Q: The target is a glyoxalase-like domain-containing protein from Propionibacteriales.

Target sequence: MSDVPAATPRGPYDWQLQVDARDAHTLADFWIQALGYELEDNTAFIEGLLQHGAAPEELTFRRPDGILSWKGFEAIRGAGRRILFHTVPEEKTVKNRWHVDINVGEARMHAEAERLVALGATQVREIAEPGGHWIAMLDPEGNEFDIQ

Starting minibinder: MSKQEAMVAAFDIAIEKGYRISESELRRELRKKGFNDREIKAAVDFLKDLKKHGIIPANNFDFDQ

Here is the predicted structure of the unmutated complex.
Amino acid sequence: MSDVPAATPRGPYDWQLQVDARDAHTLADFWIQALGYELEDNTAFIEGLLQHGAAPEELTFRRPDGILSWKGFEAIRGAGRRILFHTVPEEKTVKNRWHVDINVGEARMHAEAERLVALGATQVREIAEPGGHWIAMLDPEGNEFDIQ
Amino acid sequence: MSKQEAMVAAFDIAIEKGYRISESELRRELRKKGFNDREIKAAVDFLKDLKKHGIIPANNFDFDQ
């Protein structure tokens, strides 16, 4: 009996999205509101490291609500996903090759686009054709995303 | 110098290298900056904690070498 095992299955692997930002803290706050996600609270972890002298206080950032984060990093979570924002010195200069689509449903598209513009997004255009209806958007740092 | 300064220096080096640096290279860079073995251990341990807890990319620090 041929029992040449298939190569040991590799995966399915989990993954997360990482977004470079000019200001990770501010951009994460936008995406919390856009997606209905929650901030990852690392306060207990960071305080534990500080208490034992295992981390430098100058690399921490206390948010207005009292949560501690690492300077230049924020993570948000929702719907089984994690998005990590990392502050970088470079500006965005070219179109992203990857972007997210937010599935809100046709009945909510216009209200959501207006809400996100009030939070700092930009509406670029609306596309309505046979087979497709979406609103092309930019986040506050110019990252492309669609509402559909 | 201090453990805290070594931790900050290590964090800055990691950012500068795009988190693509081995443990041995990081230790050498810190030694070039004048940190002693105790300070370097604290700094390496700090980055290992960040990596273990998903704060910095897991695949960019190769602390097994």

A: Every structure and binding outcome discussed here is computed, not measured.

Q: Is the binder's D49I variant predicted to lose affinity for the target?

A: No, it gains predicted affinity and becomes the reference, the design that replacements are made in and compared with. Asp49, in the binder's third helix, only grazes target Phe45 and Leu49, whereas isoleucine settles against both. A nonpolar side chain probably suits this greasy patch better than a charged one.

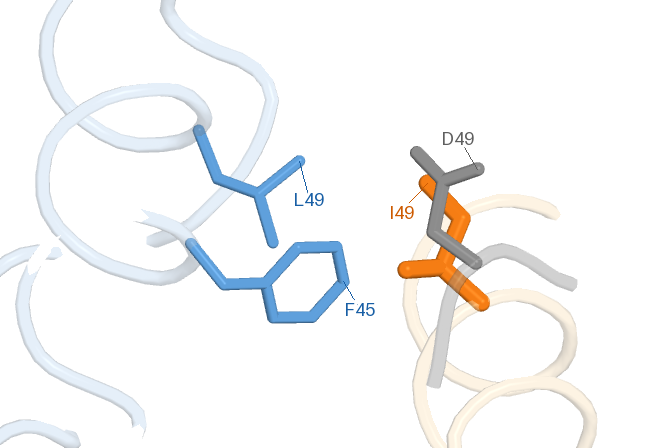
D49I beside target Phe45 and Leu49, with the old side chain gray, the new one orange and target residues blue. Here and below, any dashes link polar atoms that lie close in one sampled model; the text counts only contacts that most of the models share.

Q: Is the predicted effect of L50G/H53F/I56V on affinity positive, negative, or null?

A: Negative, so the reference stands. Binder position 53 still meets target Phe45, but Gly50 loses target Trp70 and Val56 loses target Phe73. Other contacts with Phe73 also disappear, as does binder Gly54's backbone hydrogen bond to target Arg82. Uncovering the aromatic rings is a plausible cause, though no replacement is isolated.

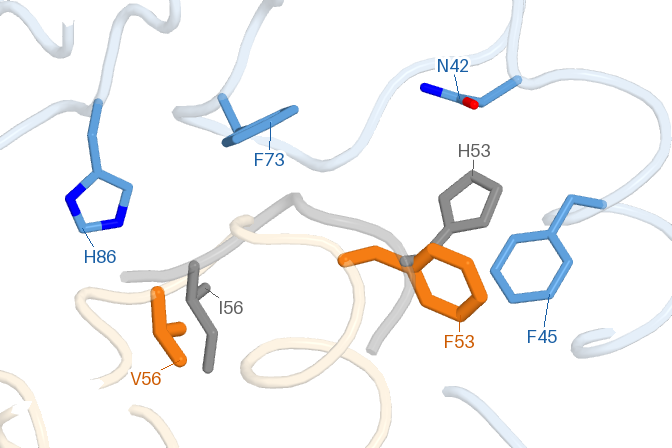
H53F and I56V with target Asn42, Phe45, Phe73 and His86.

Q: How does F11Y rate for predicted affinity: positive, negative, or null?

A: Null, most likely, and it is not kept. Phe11, in the binder's first helix, lies against target Leu59 and Phe73. Tyrosine keeps Leu59 but trades Phe73 for a hydrogen bond to the target's Lys71 backbone, so gain and loss may cancel.

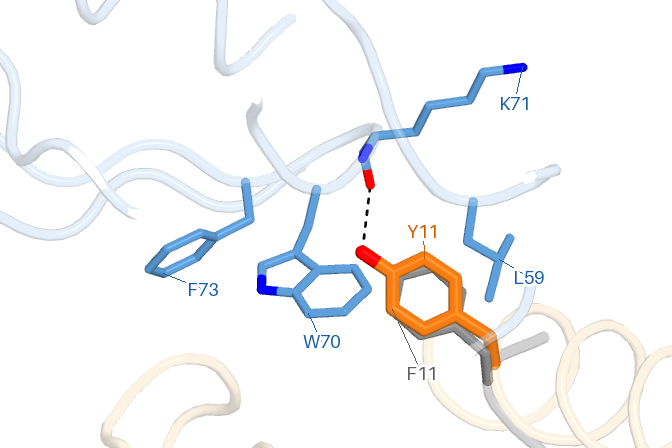
F11Y with target Leu59, Trp70, Lys71 and Phe73.

Q: Does M7R/I15F/H53K lose modelled affinity?

A: No, it is about preserved, and the reference stays. Binder Arg7 gives up methionine's contact with target Ala55 but hydrogen-bonds to the backbone of target Gly53 and Ala54. Binder Phe15 covers target Thr87, Val88 and Pro89, a stretch isoleucine hardly reaches. Binder Lys53 retains target Phe45, while Ile49 loses target Leu49. The added contacts bring no net benefit.

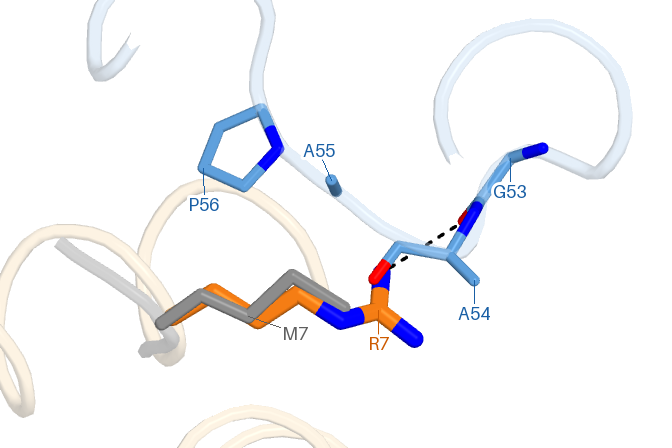
M7R with target Gly53, Ala54, Ala55 and Pro56.

Q: Is the computed effect of V8L/F46Y positive, negative, or null?

A: Negative, and both are dropped. Binder Leu8 keeps valine's contacts with target Glu58 and Leu59 but loses Pro56. Binder Tyr46 meets target Ala55, Pro56, Leu59 and Trp70, just as phenylalanine does. Elsewhere, binder Tyr19 loses target Phe73, and binder Pro57 loses target His86. Leucine may fit poorly, or the hydroxyl may be unwelcome in a nonpolar site.

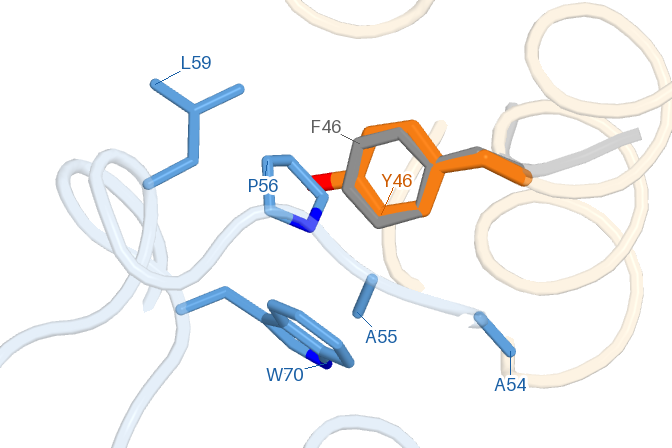
F46Y with target Ala55, Pro56, Leu59 and Trp70.

Q: How would you rate Q4F/P57F for expected affinity?

A: Null, most likely, so neither is retained. Binder Phe4 lies along target Gly53, Ala55 and Pro56, giving up glutamine's hydrogen bond to the Ala55 backbone, while binder Lys3 gains one to the Gly53 backbone. Binder position 57 switches from target His86 to Gln16. This looks like an even exchange.

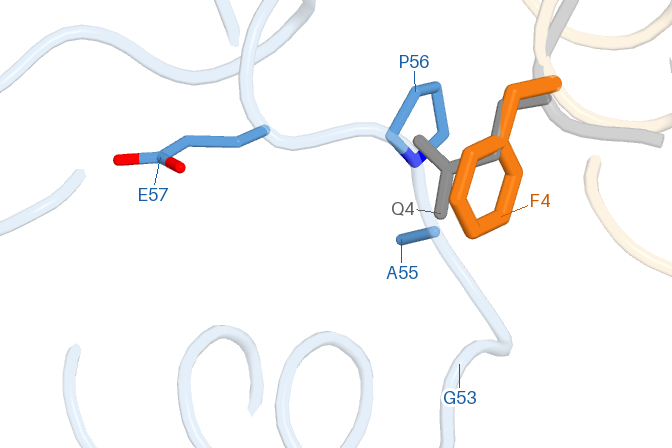
Q4F with target Gly53, Ala55, Pro56 and Glu57.

Q: Does P57T lose predicted affinity?

A: No, it holds roughly level, leaving the reference unchanged. Pro57, in a binder loop, rests against target His86, whereas threonine hydrogen-bonds to target Gln18. The polar bond may simply make up for the lost packing.

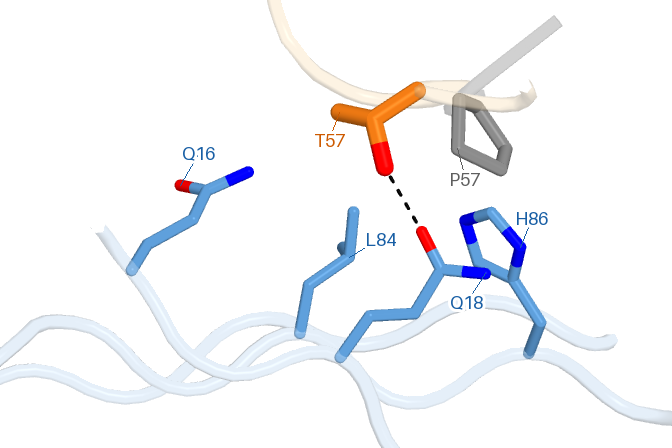
P57T with target Gln16, Gln18, Leu84 and His86.

Q: What effect is G18S/I56M/P57T predicted to have on affinity?

A: A positive one, and this variant becomes the reference. Binder Ser18 hydrogen-bonds to target Glu90, where glycine has no lasting contact. Binder Met56 keeps target Phe73, and Thr57 only brushes target Gln18 and His86. Binder Ile15 now reaches Phe73, while binder Tyr19 gains target Val88 and a hydrogen bond to the Thr87 backbone. Since P57T alone is neutral, the gain probably needs at least one of the other replacements.

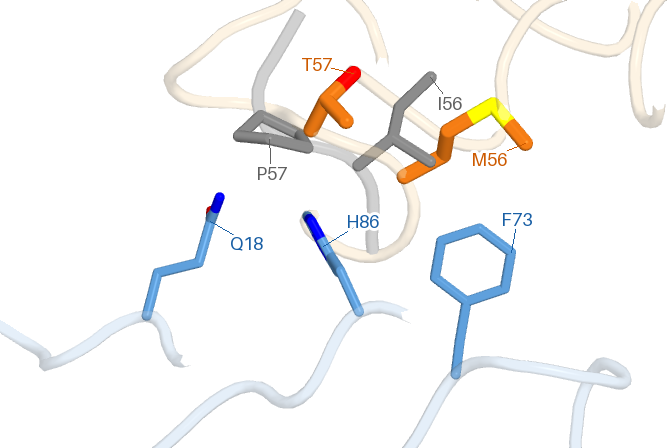
P57T and I56M with target Gln18, Phe73 and His86.

Q: Rate Y19F/F46Y/H53Y as positive, negative, or null for predicted affinity.

A: Negative, most likely, and it is set aside. Without its hydroxyl, binder residue 19 keeps target Phe73 but loses His86, Val88 and the bond to the Thr87 backbone. Binder positions 46 and 53 keep their partners, and binder Leu50 gains Phe73 as Ile15 loses it. The missing hydroxyl is a reasonable suspect, but the other replacements could contribute.

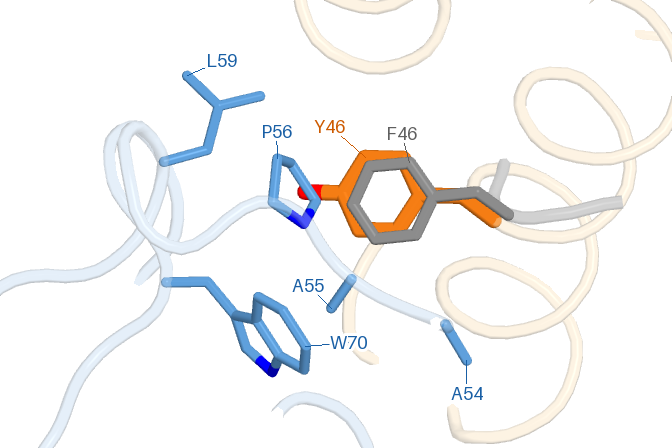
F46Y amid target Ala54, Ala55, Pro56, Leu59 and Trp70.

Q: Does the H53M variant lose affinity in the predictions?

A: Yes, so histidine stays. Binder His53 leans on target Phe45, and methionine keeps that contact while adding target Asn42 and Trp70. The contacts do not explain the loss.

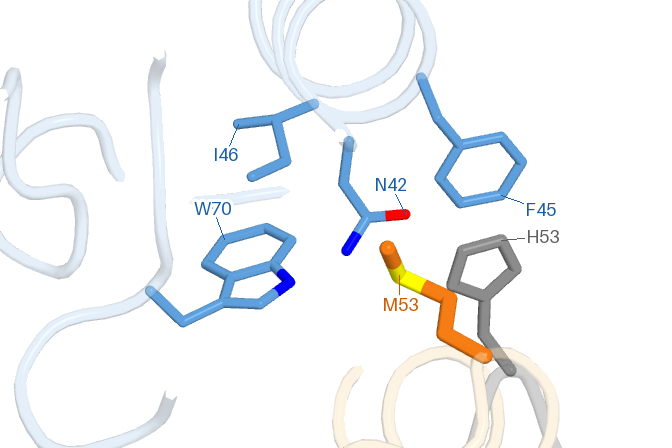
H53M with target Asn42, Phe45, Ile46 and Trp70.

Q: Is the modelled effect of M56I/T57P/N60D positive, negative, or null?

A: Negative, and the reference holds. Binder Ile56 still meets target Phe73, Pro57 sits more fully against target Gln18 and His86, and position 60 makes no stable contact either way. However, binder Ile15 loses Phe73, and binder Ile55 loses its backbone hydrogen bond to His86. Met56 and Thr57 may help position these residues, although the new charge could also matter.

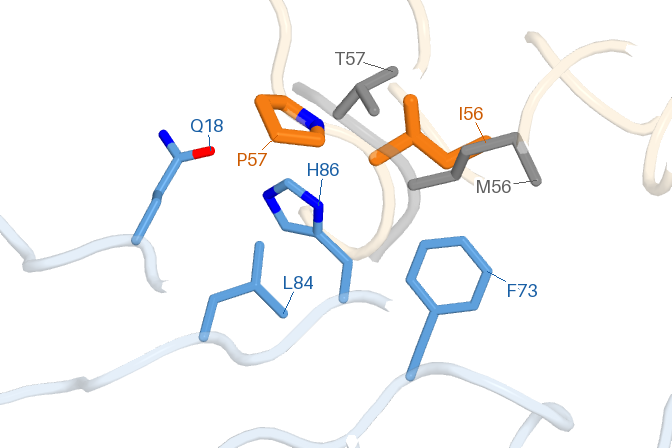
T57P and M56I with target Gln18, Phe73, Leu84 and His86.

Q: How does M7A rate for computed affinity?

A: Null, most likely, and it is not adopted. Binder Met7 spans target Ala54, Ala55 and Pro56, while alanine reaches only Pro56. Methionine's extra reach apparently adds little.

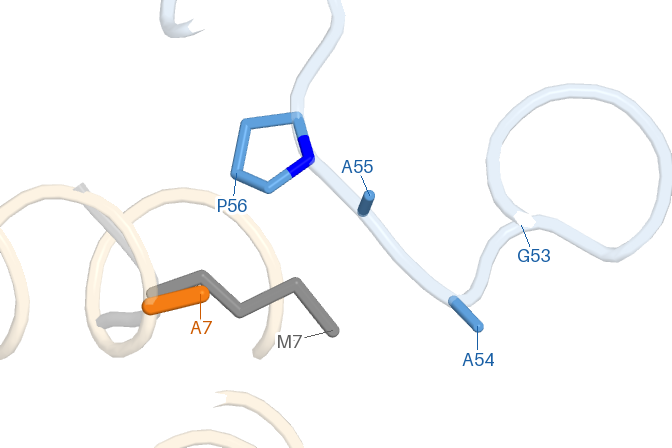
M7A with target Gly53, Ala54, Ala55 and Pro56.

Q: Is I55N expected to lose affinity?

A: Yes, predicted affinity falls, and isoleucine remains. Binder Ile55 nestles against target Trp70 and Phe73. Asparagine keeps the backbone bond to target His86 and the Trp70 contact, even adding a hydrogen bond there, but loses Phe73. A polar bond seems a poor substitute for nonpolar contact with both rings.

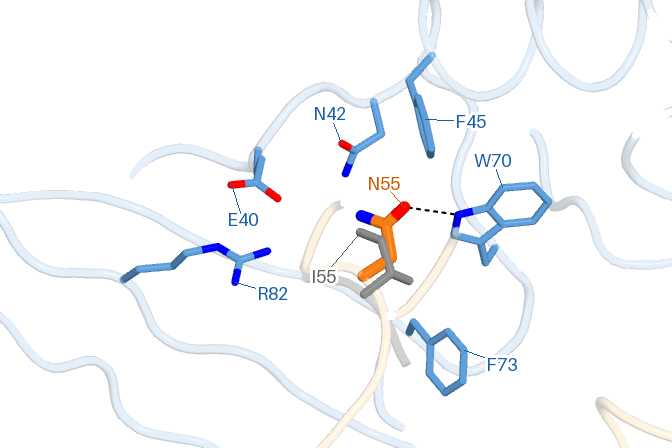
I55N with target residues including Phe45, Trp70 and Phe73.

Q: Is the predicted effect of F46M/N60H positive, negative, or null?

A: Null, so neither carries forward. Binder Met46 keeps target Ala55 and Leu59 but lets go of Pro56 and Trp70. Binder residue 60 still has no regular partner, and binder Ile15 gains target Thr87. A ring at binder position 46 appears dispensable, at least in this pairing.

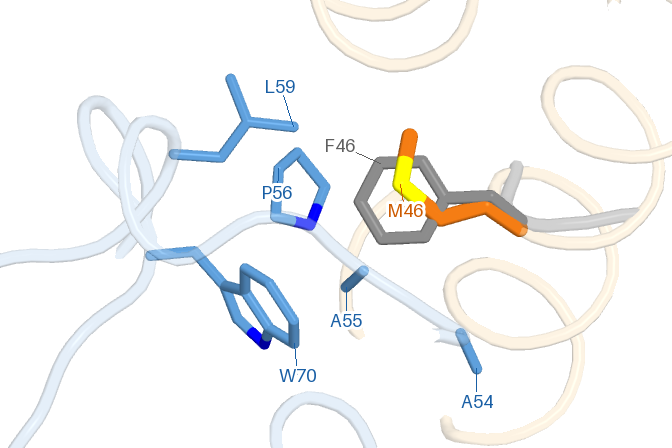
F46M with target Ala55, Pro56, Leu59 and Trp70.

Q: How would you rate Q4R/L50I for modelled affinity?

A: Negative, most likely, and both are discarded. Binder Arg4 keeps target Pro56 and adds a salt bridge to target Glu58, while Ile50 still meets target Trp70. Binder His53 gains target Asn42, and Met7 loses target Ala55. The salt bridge may be worth little, or isoleucine's branching may suit the helix poorly, but the cause is unresolved.

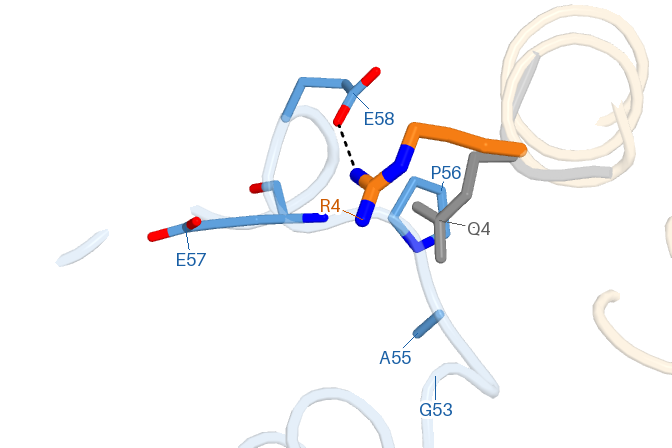
Q4R with target Ala55, Pro56, Glu57 and Glu58.

Q: Does M7R/F11Y lose predicted affinity?

A: No, it gains, and becomes the reference. Binder Arg7 again trades target Ala55 for hydrogen bonds to the Gly53 and Ala54 backbone. Binder Tyr11 touches target Lys71 and bonds to its backbone, this time retaining both Leu59 and Phe73. Each replacement appears in an earlier neutral variant, so the benefit may depend on their pairing or on the loop replacements adopted since.

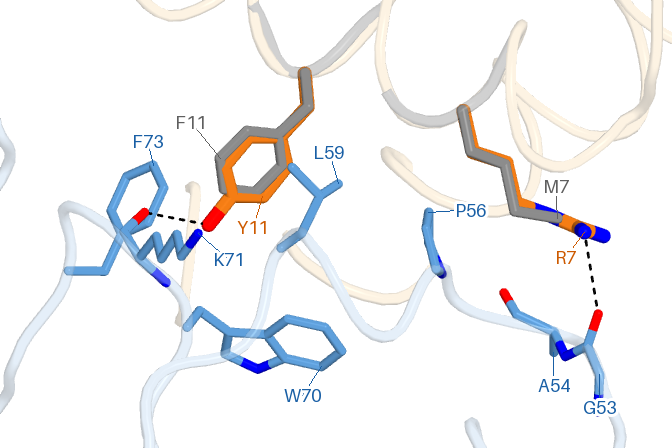
M7R and F11Y with target Gly53, Ala54, Leu59, Lys71 and Phe73.

Q: What is the computed effect of V8I/I55L on affinity?

A: Negative, so the reference stays. Binder Ile8 keeps all of valine's partners. Binder Leu55 retains target Trp70 and the backbone bond to His86, but both it and binder Ile15 lose target Phe73. The echo of I55N points to position 55, though V8I cannot be excluded.

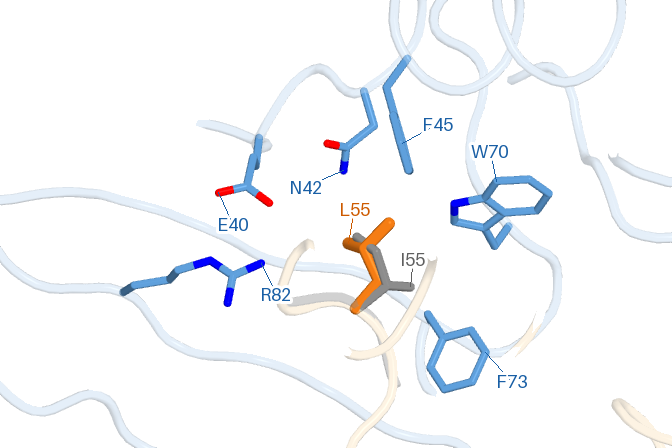
I55L with target residues including Phe45, Trp70 and Phe73.

Q: Which design comes out best overall?

A: The one carrying M7R/F11Y/G18S/D49I/I56M/P57T. It is predicted to bind far better than the start, and its interface is modelled with confidence. Here binder Thr57 hydrogen-bonds to target Gln18 and touches Leu84.

Final sequence: MSKQEARVAAYDIAIEKSYRISESELRRELRKKGFNDREIKAAVDFLKILKKHGIMTANNFDFDQ

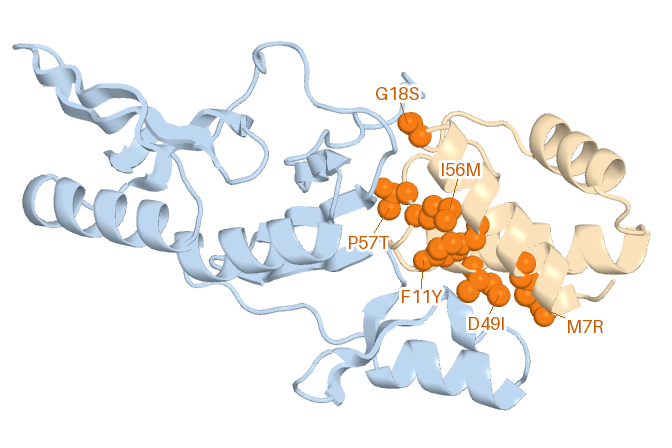
The final complex, with the target pale blue, the binder pale orange and side chains that differ from the start as orange spheres.

Q: What does this target want from a binder?

A: The predictions favor nonpolar cover for its aromatic residues. Binder Tyr11, Ile15, Tyr19, Ile55 and Met56 gather around target Phe73. Binder Phe46, Leu50 and Ile55 cover target Trp70, while binder Ile49 and His53 meet target Phe45. Binder Val8 and Phe46 also hold target Pro56 and Leu59.

Around that core, they favor hydrogen bonds: binder Arg7, Tyr11 and Tyr19 to the backbone of target loops, Ser18 to target Glu90, and the backbone of binder Gly54 and Ile55 to target Arg82 and His86. The individual value of these bonds remains uncertain.

They disfavor aspartate at binder position 49, methionine at 53 and asparagine at 55. Combinations that enlarge binder Val8, replace Leu50 or put tyrosine at 46 also fare worse, though the blame there is unassigned. Lost contact with target Phe73 recurs among the poorer variants, and an extra hydrogen bond or salt bridge does not guarantee a predicted gain.